The target is an AMP-binding enzyme from Enterobacterales, possibly a single domain of it.

Target sequence: EAGEIEARLLQCHGVQGAVVIAREDSPGDTRLVAYLCARPEAELHPAALRQQLAGYLADYMIPSAFVTLDALPLTPNGKLDRQA

Starting nanobody, numbered sequentially along the chain: EVQLVESGGGLVQPGGSLRLSCAASGRTFSLIIMAWFRQAPGQEREFVAGIALDLNYILYADSVRGRFTNSRDNSKNTLYLQMNSLRAEDTAVYYCAALDPRNSGNPKSASDFAYWGQGTLVTVSS

Predicted complex (target, then binder):
Amino acid sequence: EAGEIEARLLQCHGVQGAVVIAREDSPGDTRLVAYLCARPEAELHPAALRQQLAGYLADYMIPSAFVTLDALPLTPNGKLDRQA
Amino acid sequence: EVQLVESGGGLVQPGGSLRLSCAASGRTFSLIIMAWFRQAPGQEREFVAGIALDLNYILYADSVRGRFTNSRDNSKNTLYLQMNSLRAEDTAVYYCAALDPRNSGNPKSASDFAYWGQGTLVTVSS
């Protein structure tokens, strides 16, 4: 569940925002990508985030990539502004 | 495997404009971020602009904000950098870079990028 992963990421140190997207990198190969933004003056470290998530989530729920952005791009409705 | 090829560099006077292109080929569907970096002689590669391929997200270095526009053509897998109001300090080799989902990354950090083009030289001089 992307929502469960996002909720756990928001509890990780320094994480201000988190959105998880499932994407297909090849036919039948789906990967989870977490887009994050950090609290001011925080640095996010993927290895530490994976370790924190492993305490709560099954291995298959842990994102394969963590991408840190300056801010999460949101629509006026508050949803992630995805490319069409 | 992904190949990136930059083009559009050249000599331009201060205040002028150039448009750089980066053509991506190969397993491009796996890419999550594409970005421009630049390197002046004797300096480290410096982030210029980035774009997330899954999101409407475009990011600029403070030094170029308002002067450069980063965009892409989804149908051709081409990243563009429109550079306006060029200054002498913009002189550098400009590199296209890409990040795939096997590596976590910050789009501003050159060391996080897996794929790089050969670079295209931009010289801003009288």

All structures and outcomes here are computed predictions about the interface, not measurements.

The first round swaps the binder's Ser30 to Thr, Ile33 to Trp, Gly105 to Ser and Lys108 to Asp. In order, the old residues bond through the backbone to target Arg23, rest against target Val67, pair with the backbone of target Phe66 and Thr68, and form a salt bridge with target Asp70. The set likely disfavors complex formation strongly, so the starting design remains the baseline. No reliable pose emerges, though repulsion between the new Asp108 and target Asp70 is one plausible cause.

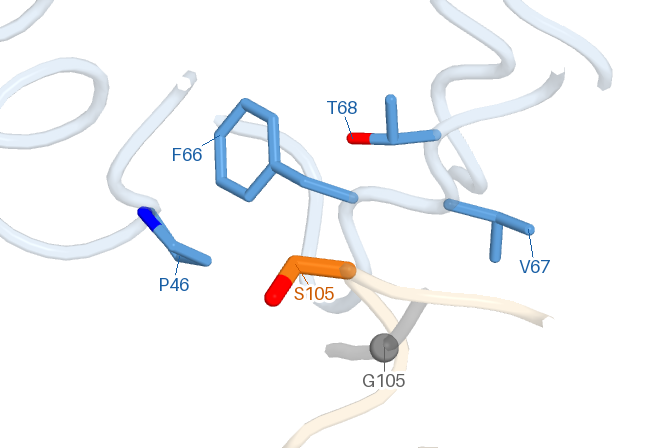
Gly105 to Ser, laid onto the earlier pose near target Phe66 and Thr68, with the old residue gray, the new orange and the target blue. In every panel, a dashed line is a polar contact in that particular model; the description keeps to bonds found in a majority of the models.

Next comes Asn56 to Glu, at a CDR2 position with no stable target contact. Applied to the baseline, it is predicted to be binding-neutral and is not kept. Glu56 gains a salt bridge with target Arg82, which may only repay the cost of drawing both charges out of water.

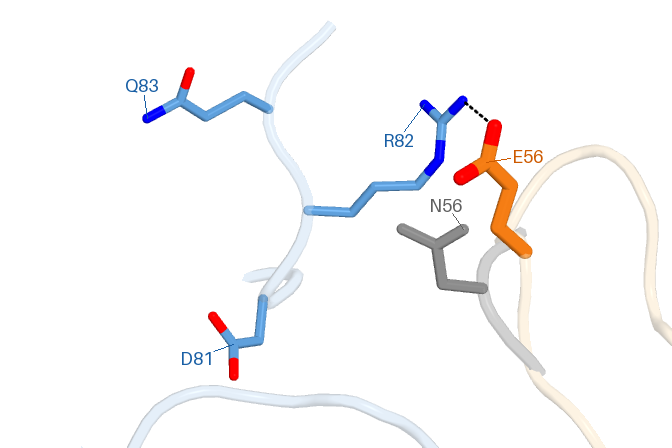
Asn56 to Glu beside target Asp81, Arg82 and Gln83.

Round three swaps Ile32 to Thr in CDR1, where isoleucine leans on target Arg23. Predicted binding strength seems higher, and this variant becomes the baseline. Thr32 sits against target Val33, while binder Ala52 reaches target Leu69 and binder Tyr57 hydrogen-bonds to target Asp70. The smaller side chain may let neighboring CDR2 settle closer.

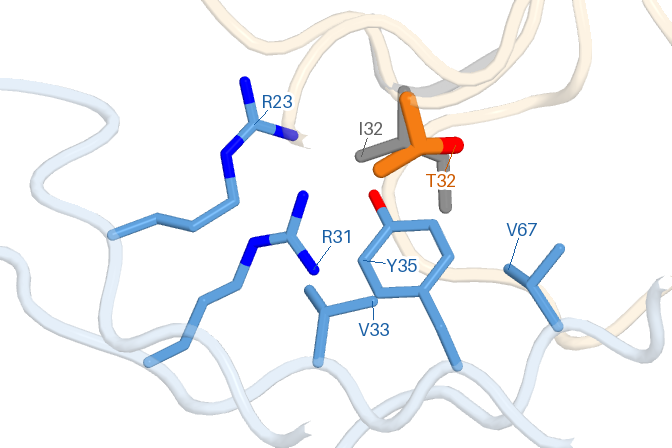
Ile32 to Thr among target Arg23, Val33 and Tyr35.

Round four combines Phe29 to His, Ser30 to Gln, Ile33 to Met and Ser104 to Ile. Phe29 and Ser30 both contact target Arg23 and Asp25, Ile33 meets target Val67, and Ser104 hydrogen-bonds to the backbone of target Phe66. The combination likely disfavors complex formation by a wide margin and is dropped. Ile104 has no hydroxyl for that bond, Met33 loses steady contact, and Gln30 no longer bonds to target Arg23. Any of these could contribute.

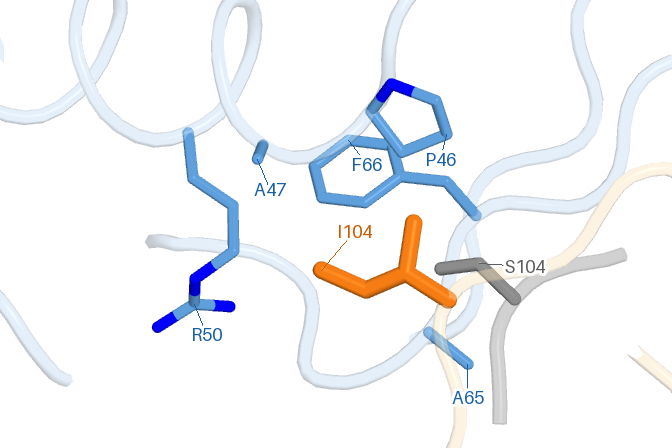
Ser104 to Ile near target Pro46, Arg50 and Phe66.

Round five swaps Thr32 to Gly and, in CDR3, Arg102 to Ser, Ser104 to Asp and Gly105 to Ile. Thr32 touches target Val33, Arg102 forms a salt bridge with target Asp29, and the other two bond to the backbone of target Phe66. Applied to the baseline, the set is expected to disfavor binding and is discarded. Asp104 gains a salt bridge with target Arg50, but Gly32 and Ser102 only graze the target, and binder Ile33 leaves target Val67. The lost contacts may outweigh the new charge pair.

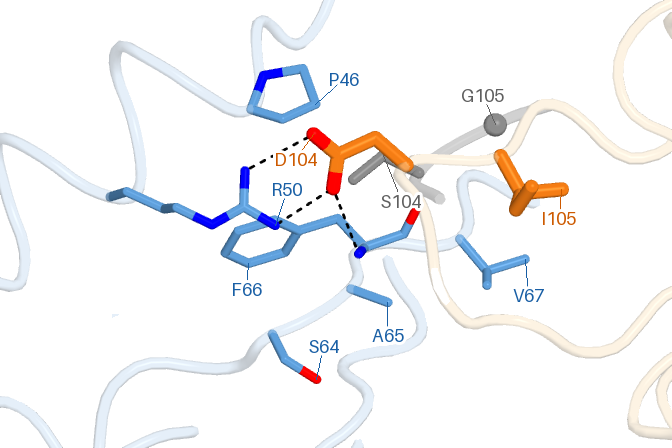
Ser104 to Asp and Gly105 to Ile near target Arg50, Phe66 and Val67.

Round six tests Asp54 to Trp. This CDR2 aspartate forms a salt bridge with target Arg23 and a hydrogen bond with target Tyr35. Modelled binding strength seems level with the baseline, so Asp54 stays. The indole covers target Ile21, Arg23, Val33 and Tyr35, but both polar links vanish, as do backbone bonds from binder Ser30 and Leu31 to target Arg23. Added packing appears to offset the lost bonds.

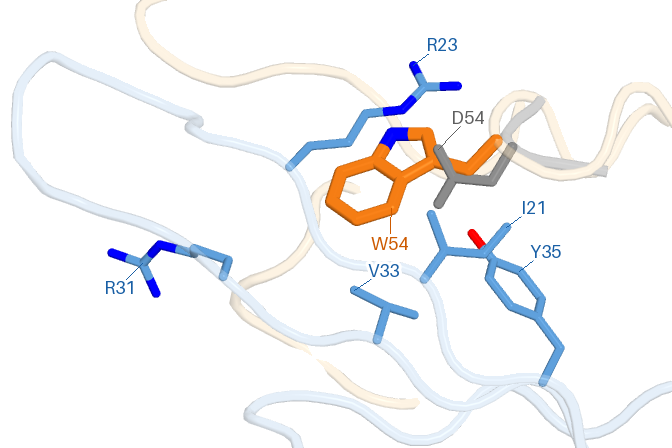
Asp54 to Trp among target Ile21, Arg23, Val33 and Tyr35.

Round seven brings Leu31 to Val, Asp54 to Glu, Tyr57 to Val and Ser104 to Gly. The old residues bond to target Arg23, Tyr35, Asp70 and Phe66, respectively. These swaps likely hinder complex formation severely and are set aside. Glu54 preserves the aspartate's polar links, but the other three lose their hydrogen bonds, and Glu54 and Val57 cover less of the target. The damage may be spread across all three loops.

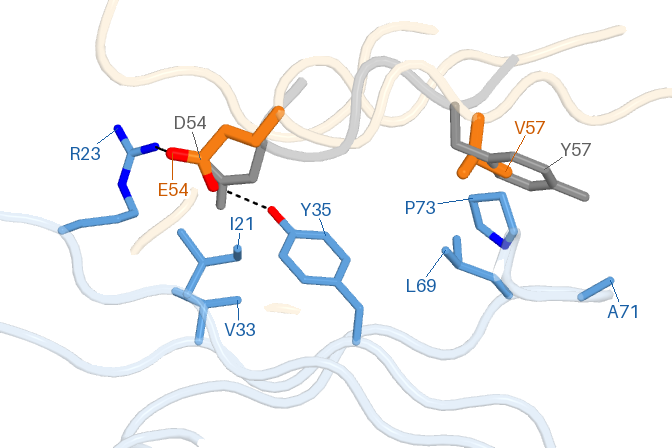
Asp54 to Glu and Tyr57 to Val with target Arg23, Tyr35, Leu69 and Pro73.

Round eight pairs Ser30 to Thr with Leu55 to Arg. The Ser30 backbone bonds to target Arg23 and Arg31, while Leu55 nestles among target Ile21, Tyr35, Pro73 and Leu80. Applied to the baseline, the pair is predicted to disfavor binding strongly and is not kept. Thr30 loses the bond to target Arg31, and Arg55 makes only glancing contact. A charged side chain probably suits this hydrophobic patch poorly, though neither swap is tested alone.

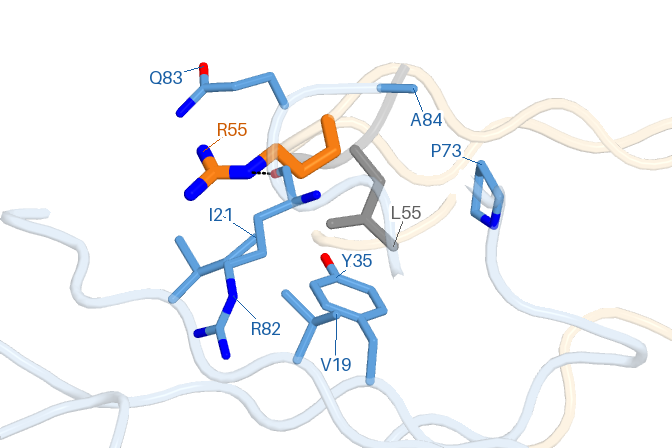
Leu55 to Arg near target Ile21, Tyr35, Pro73 and Arg82.

Round nine swaps Phe29 to Ser and Pro101 to Ser. Phe29 lies against target Asp25, and the Pro101 backbone bonds to target Arg31. Computed binding strength seems higher, so both swaps enter the baseline. Ser29 hydrogen-bonds to the backbone of target Asp25, while Ser101 bonds to that same aspartate and, through its own backbone, to target Ser64. Small hydrogen-bond donors plausibly suit this acidic spot better than nonpolar rings do.

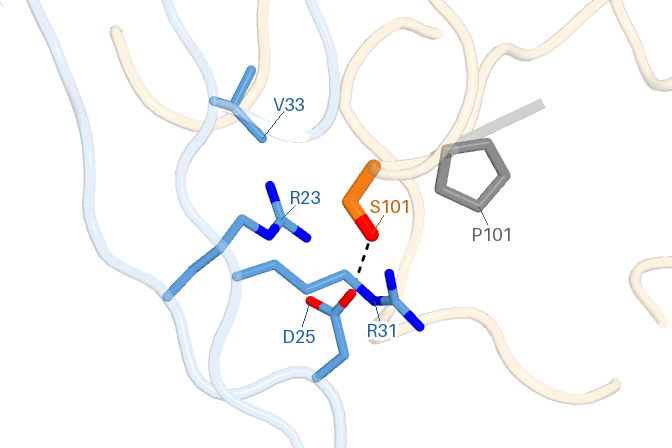
Pro101 to Ser beside target Arg23, Asp25 and Arg31.

Round ten tries Arg102 to Gly, where the binder's arginine lies against the similarly charged target Arg31. The swap likely leaves complex formation about unaffected, and the baseline stands. Gly102 scarcely reaches the target, while binder Ser101 now rests on target Arg31. Relief from repulsion may balance the loss of the long side chain's packing.

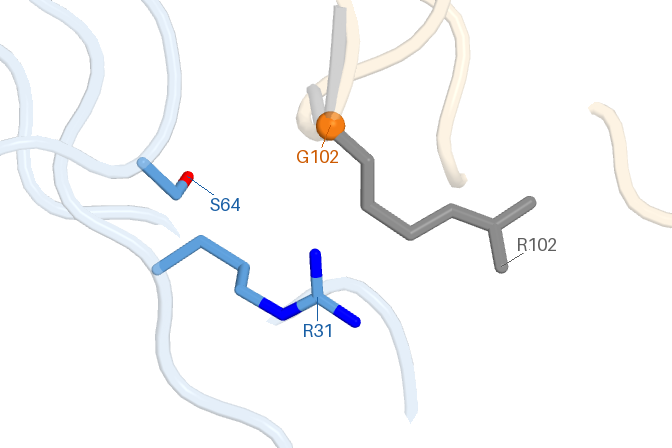
Arg102 to Gly near target Arg31 and Ser64.

Round eleven joins Arg102 to Gly with Ile58 to Pro, Asn103 to Thr and Phe113 to Met. Arg102 adjoins target Arg31, Asn103 brushes target Ala65, and the others make no lasting contact. Applied to the baseline, the set is predicted to favor binding, and all four are carried forward. Binder Ser101 again meets target Arg31, but none of the new residues makes firm contact. The contacts do not explain the gain.

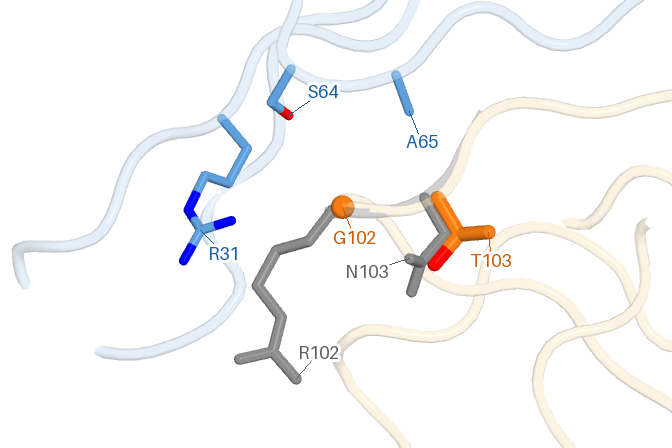
Arg102 to Gly and Asn103 to Thr near target Arg31, Ser64 and Ala65.

Round twelve swaps Thr32 to Ile, Leu55 to Val, Tyr57 to Pro and Gly102 to Arg. Thr32 meets target Val33, Leu55 and Tyr57 together cover target Ile21, Tyr35, Leu69 and Pro73, and Gly102 hardly touches anything. Predicted binding strength seems lower than for the baseline, which is retained. CDR2 gains backbone bonds to target Asp81 and Gln83, but Val55 loses target Ile21, Pro57 loses target Leu69, and Arg102 again crowds target Arg31. CDR2 may have shifted into a poorer fit.

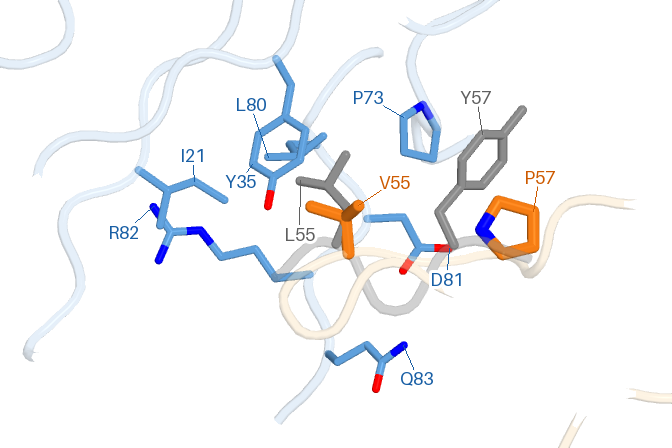
Leu55 to Val and Tyr57 to Pro with target Ile21, Tyr35, Pro73 and Gln83.

Round thirteen tests Ser29 to Gly. The serine bonds to target Arg23 through its backbone and to target Asp25 through its hydroxyl. The swap likely makes little difference to complex formation, and Ser29 stays. Glycine keeps only the backbone bond, suggesting that the hydroxyl adds little by itself.

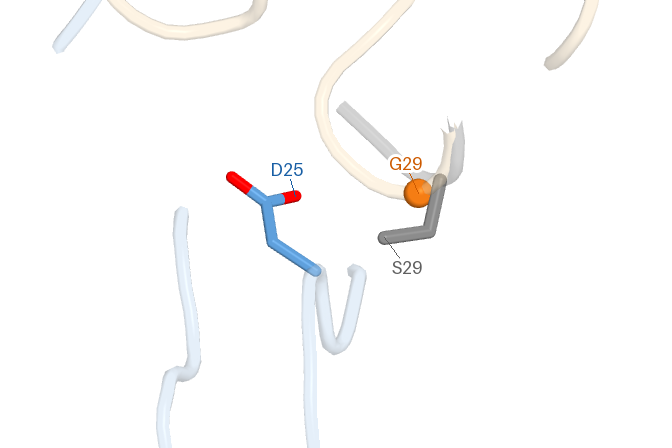
Ser29 to Gly beside target Asp25.

Round fourteen combines Leu31 to Trp, Leu55 to Ile, Gly102 to Gln and Asn106 to Gln. The Leu31 backbone bonds to target Arg23, Leu55 occupies the hydrophobic patch, and the other two skim the surface. Applied to the baseline, the set is expected to disfavor binding heavily and is dropped. Trp31 keeps its bond, but Ile55 trades target Pro73 for Leu80, binder Tyr57 leaves target Leu69, and binder Ser101 leaves target Arg31. Isoleucine branches closer to the backbone than leucine, which may be part of the problem.

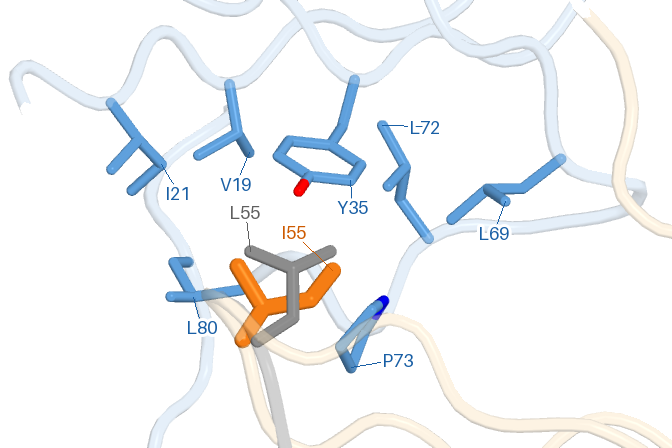
Leu55 to Ile among target Ile21, Tyr35, Pro73 and Leu80.

Round fifteen brings Ser29 to Glu, Leu31 to Ile, Leu55 to Ile and Pro107 to Ser. Ser29 and Leu31 bond to target Arg23, Leu55 touches target Ile21, Tyr35 and Pro73, and Pro107 rests on target Leu69. Modelled binding strength seems lower, so the baseline holds. Ser107 gains hydrogen bonds to target Thr68, but Ile55 again misses target Pro73, and Glu29 puts a negative charge against target Asp25. Either could help explain the decline.

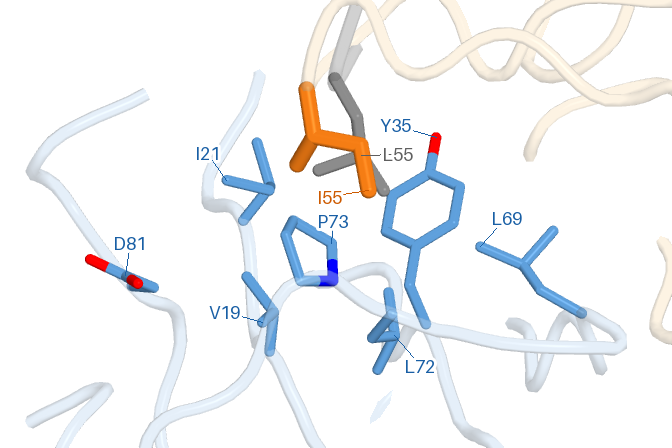
Leu55 to Ile with target Ile21, Tyr35, Leu69 and Pro73.

Round sixteen swaps Ser29 to Phe, Tyr57 to Ala, Ser101 to Pro and Asn106 to Glu. Both serines hydrogen-bond to target Asp25, Tyr57 spans target Leu69 and Pro73, and Asn106 grazes target Thr68. The set likely disfavors complex formation sharply and is discarded. Glu106 settles against target Thr68, but both bonds to target Asp25 disappear and Ala57 falls short of target Leu69. Undoing round nine and removing the tyrosine ring may both contribute.

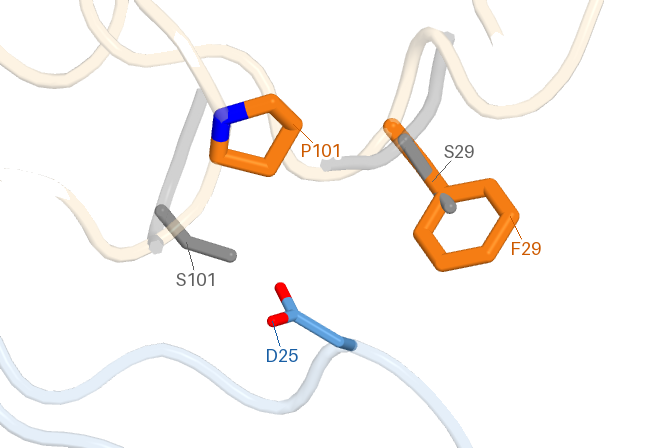
Ser101 to Pro and Ser29 to Phe near target Asp25, with the old binder laid onto the new pose.

The best design is the one from round eleven, predicted to bind far better than the start. It carries Ser29, Thr32, Pro58, Ser101, Gly102, Thr103 and Met113.

Final sequence: EVQLVESGGGLVQPGGSLRLSCAASGRTSSLTIMAWFRQAPGQEREFVAGIALDLNYPLYADSVRGRFTNSRDNSKNTLYLQMNSLRAEDTAVYYCAALDSGTSGNPKSASDMAYWGQGTLVTVSS

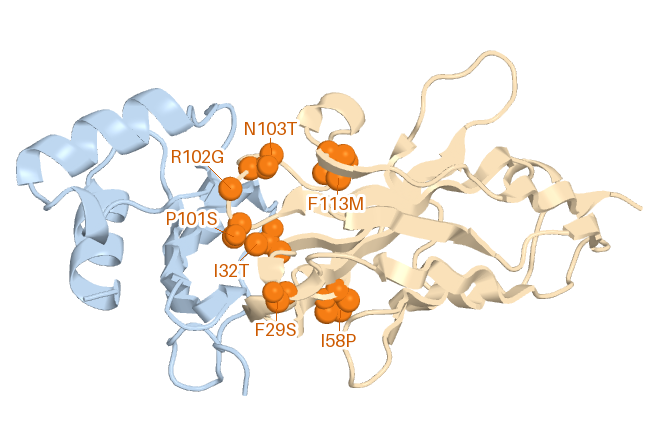
The final complex, with the target pale blue, the binder pale orange and side chains that differ from the start as orange spheres.

Against this target, the predictions favor a binder whose backbone at positions 29 to 31 holds target Arg23, with a compact Thr32 on target Val33 and a hydrophobic Ile33 on target Val67. In CDR2, they favor Leu55 and Tyr57 over the patch formed by target Ile21, Tyr35, Leu69 and Pro73, while position 54 accepts either aspartate's polar bonds or tryptophan's packing. In CDR3, they favor small hydroxyl side chains at 101 and 104, facing target Asp25 and Phe66, with Gly105 paired to the target strand and Lys108 opposite target Asp70.

Designs with a charged or beta-branched residue at binder position 55, a smaller residue at 57, or a replacement for Ile33 or Ser104 all fare worse in the predictions, although each of these changes comes alongside other swaps. An added salt bridge or hydrogen bond does not ensure better predicted binding, especially when existing packing is lost.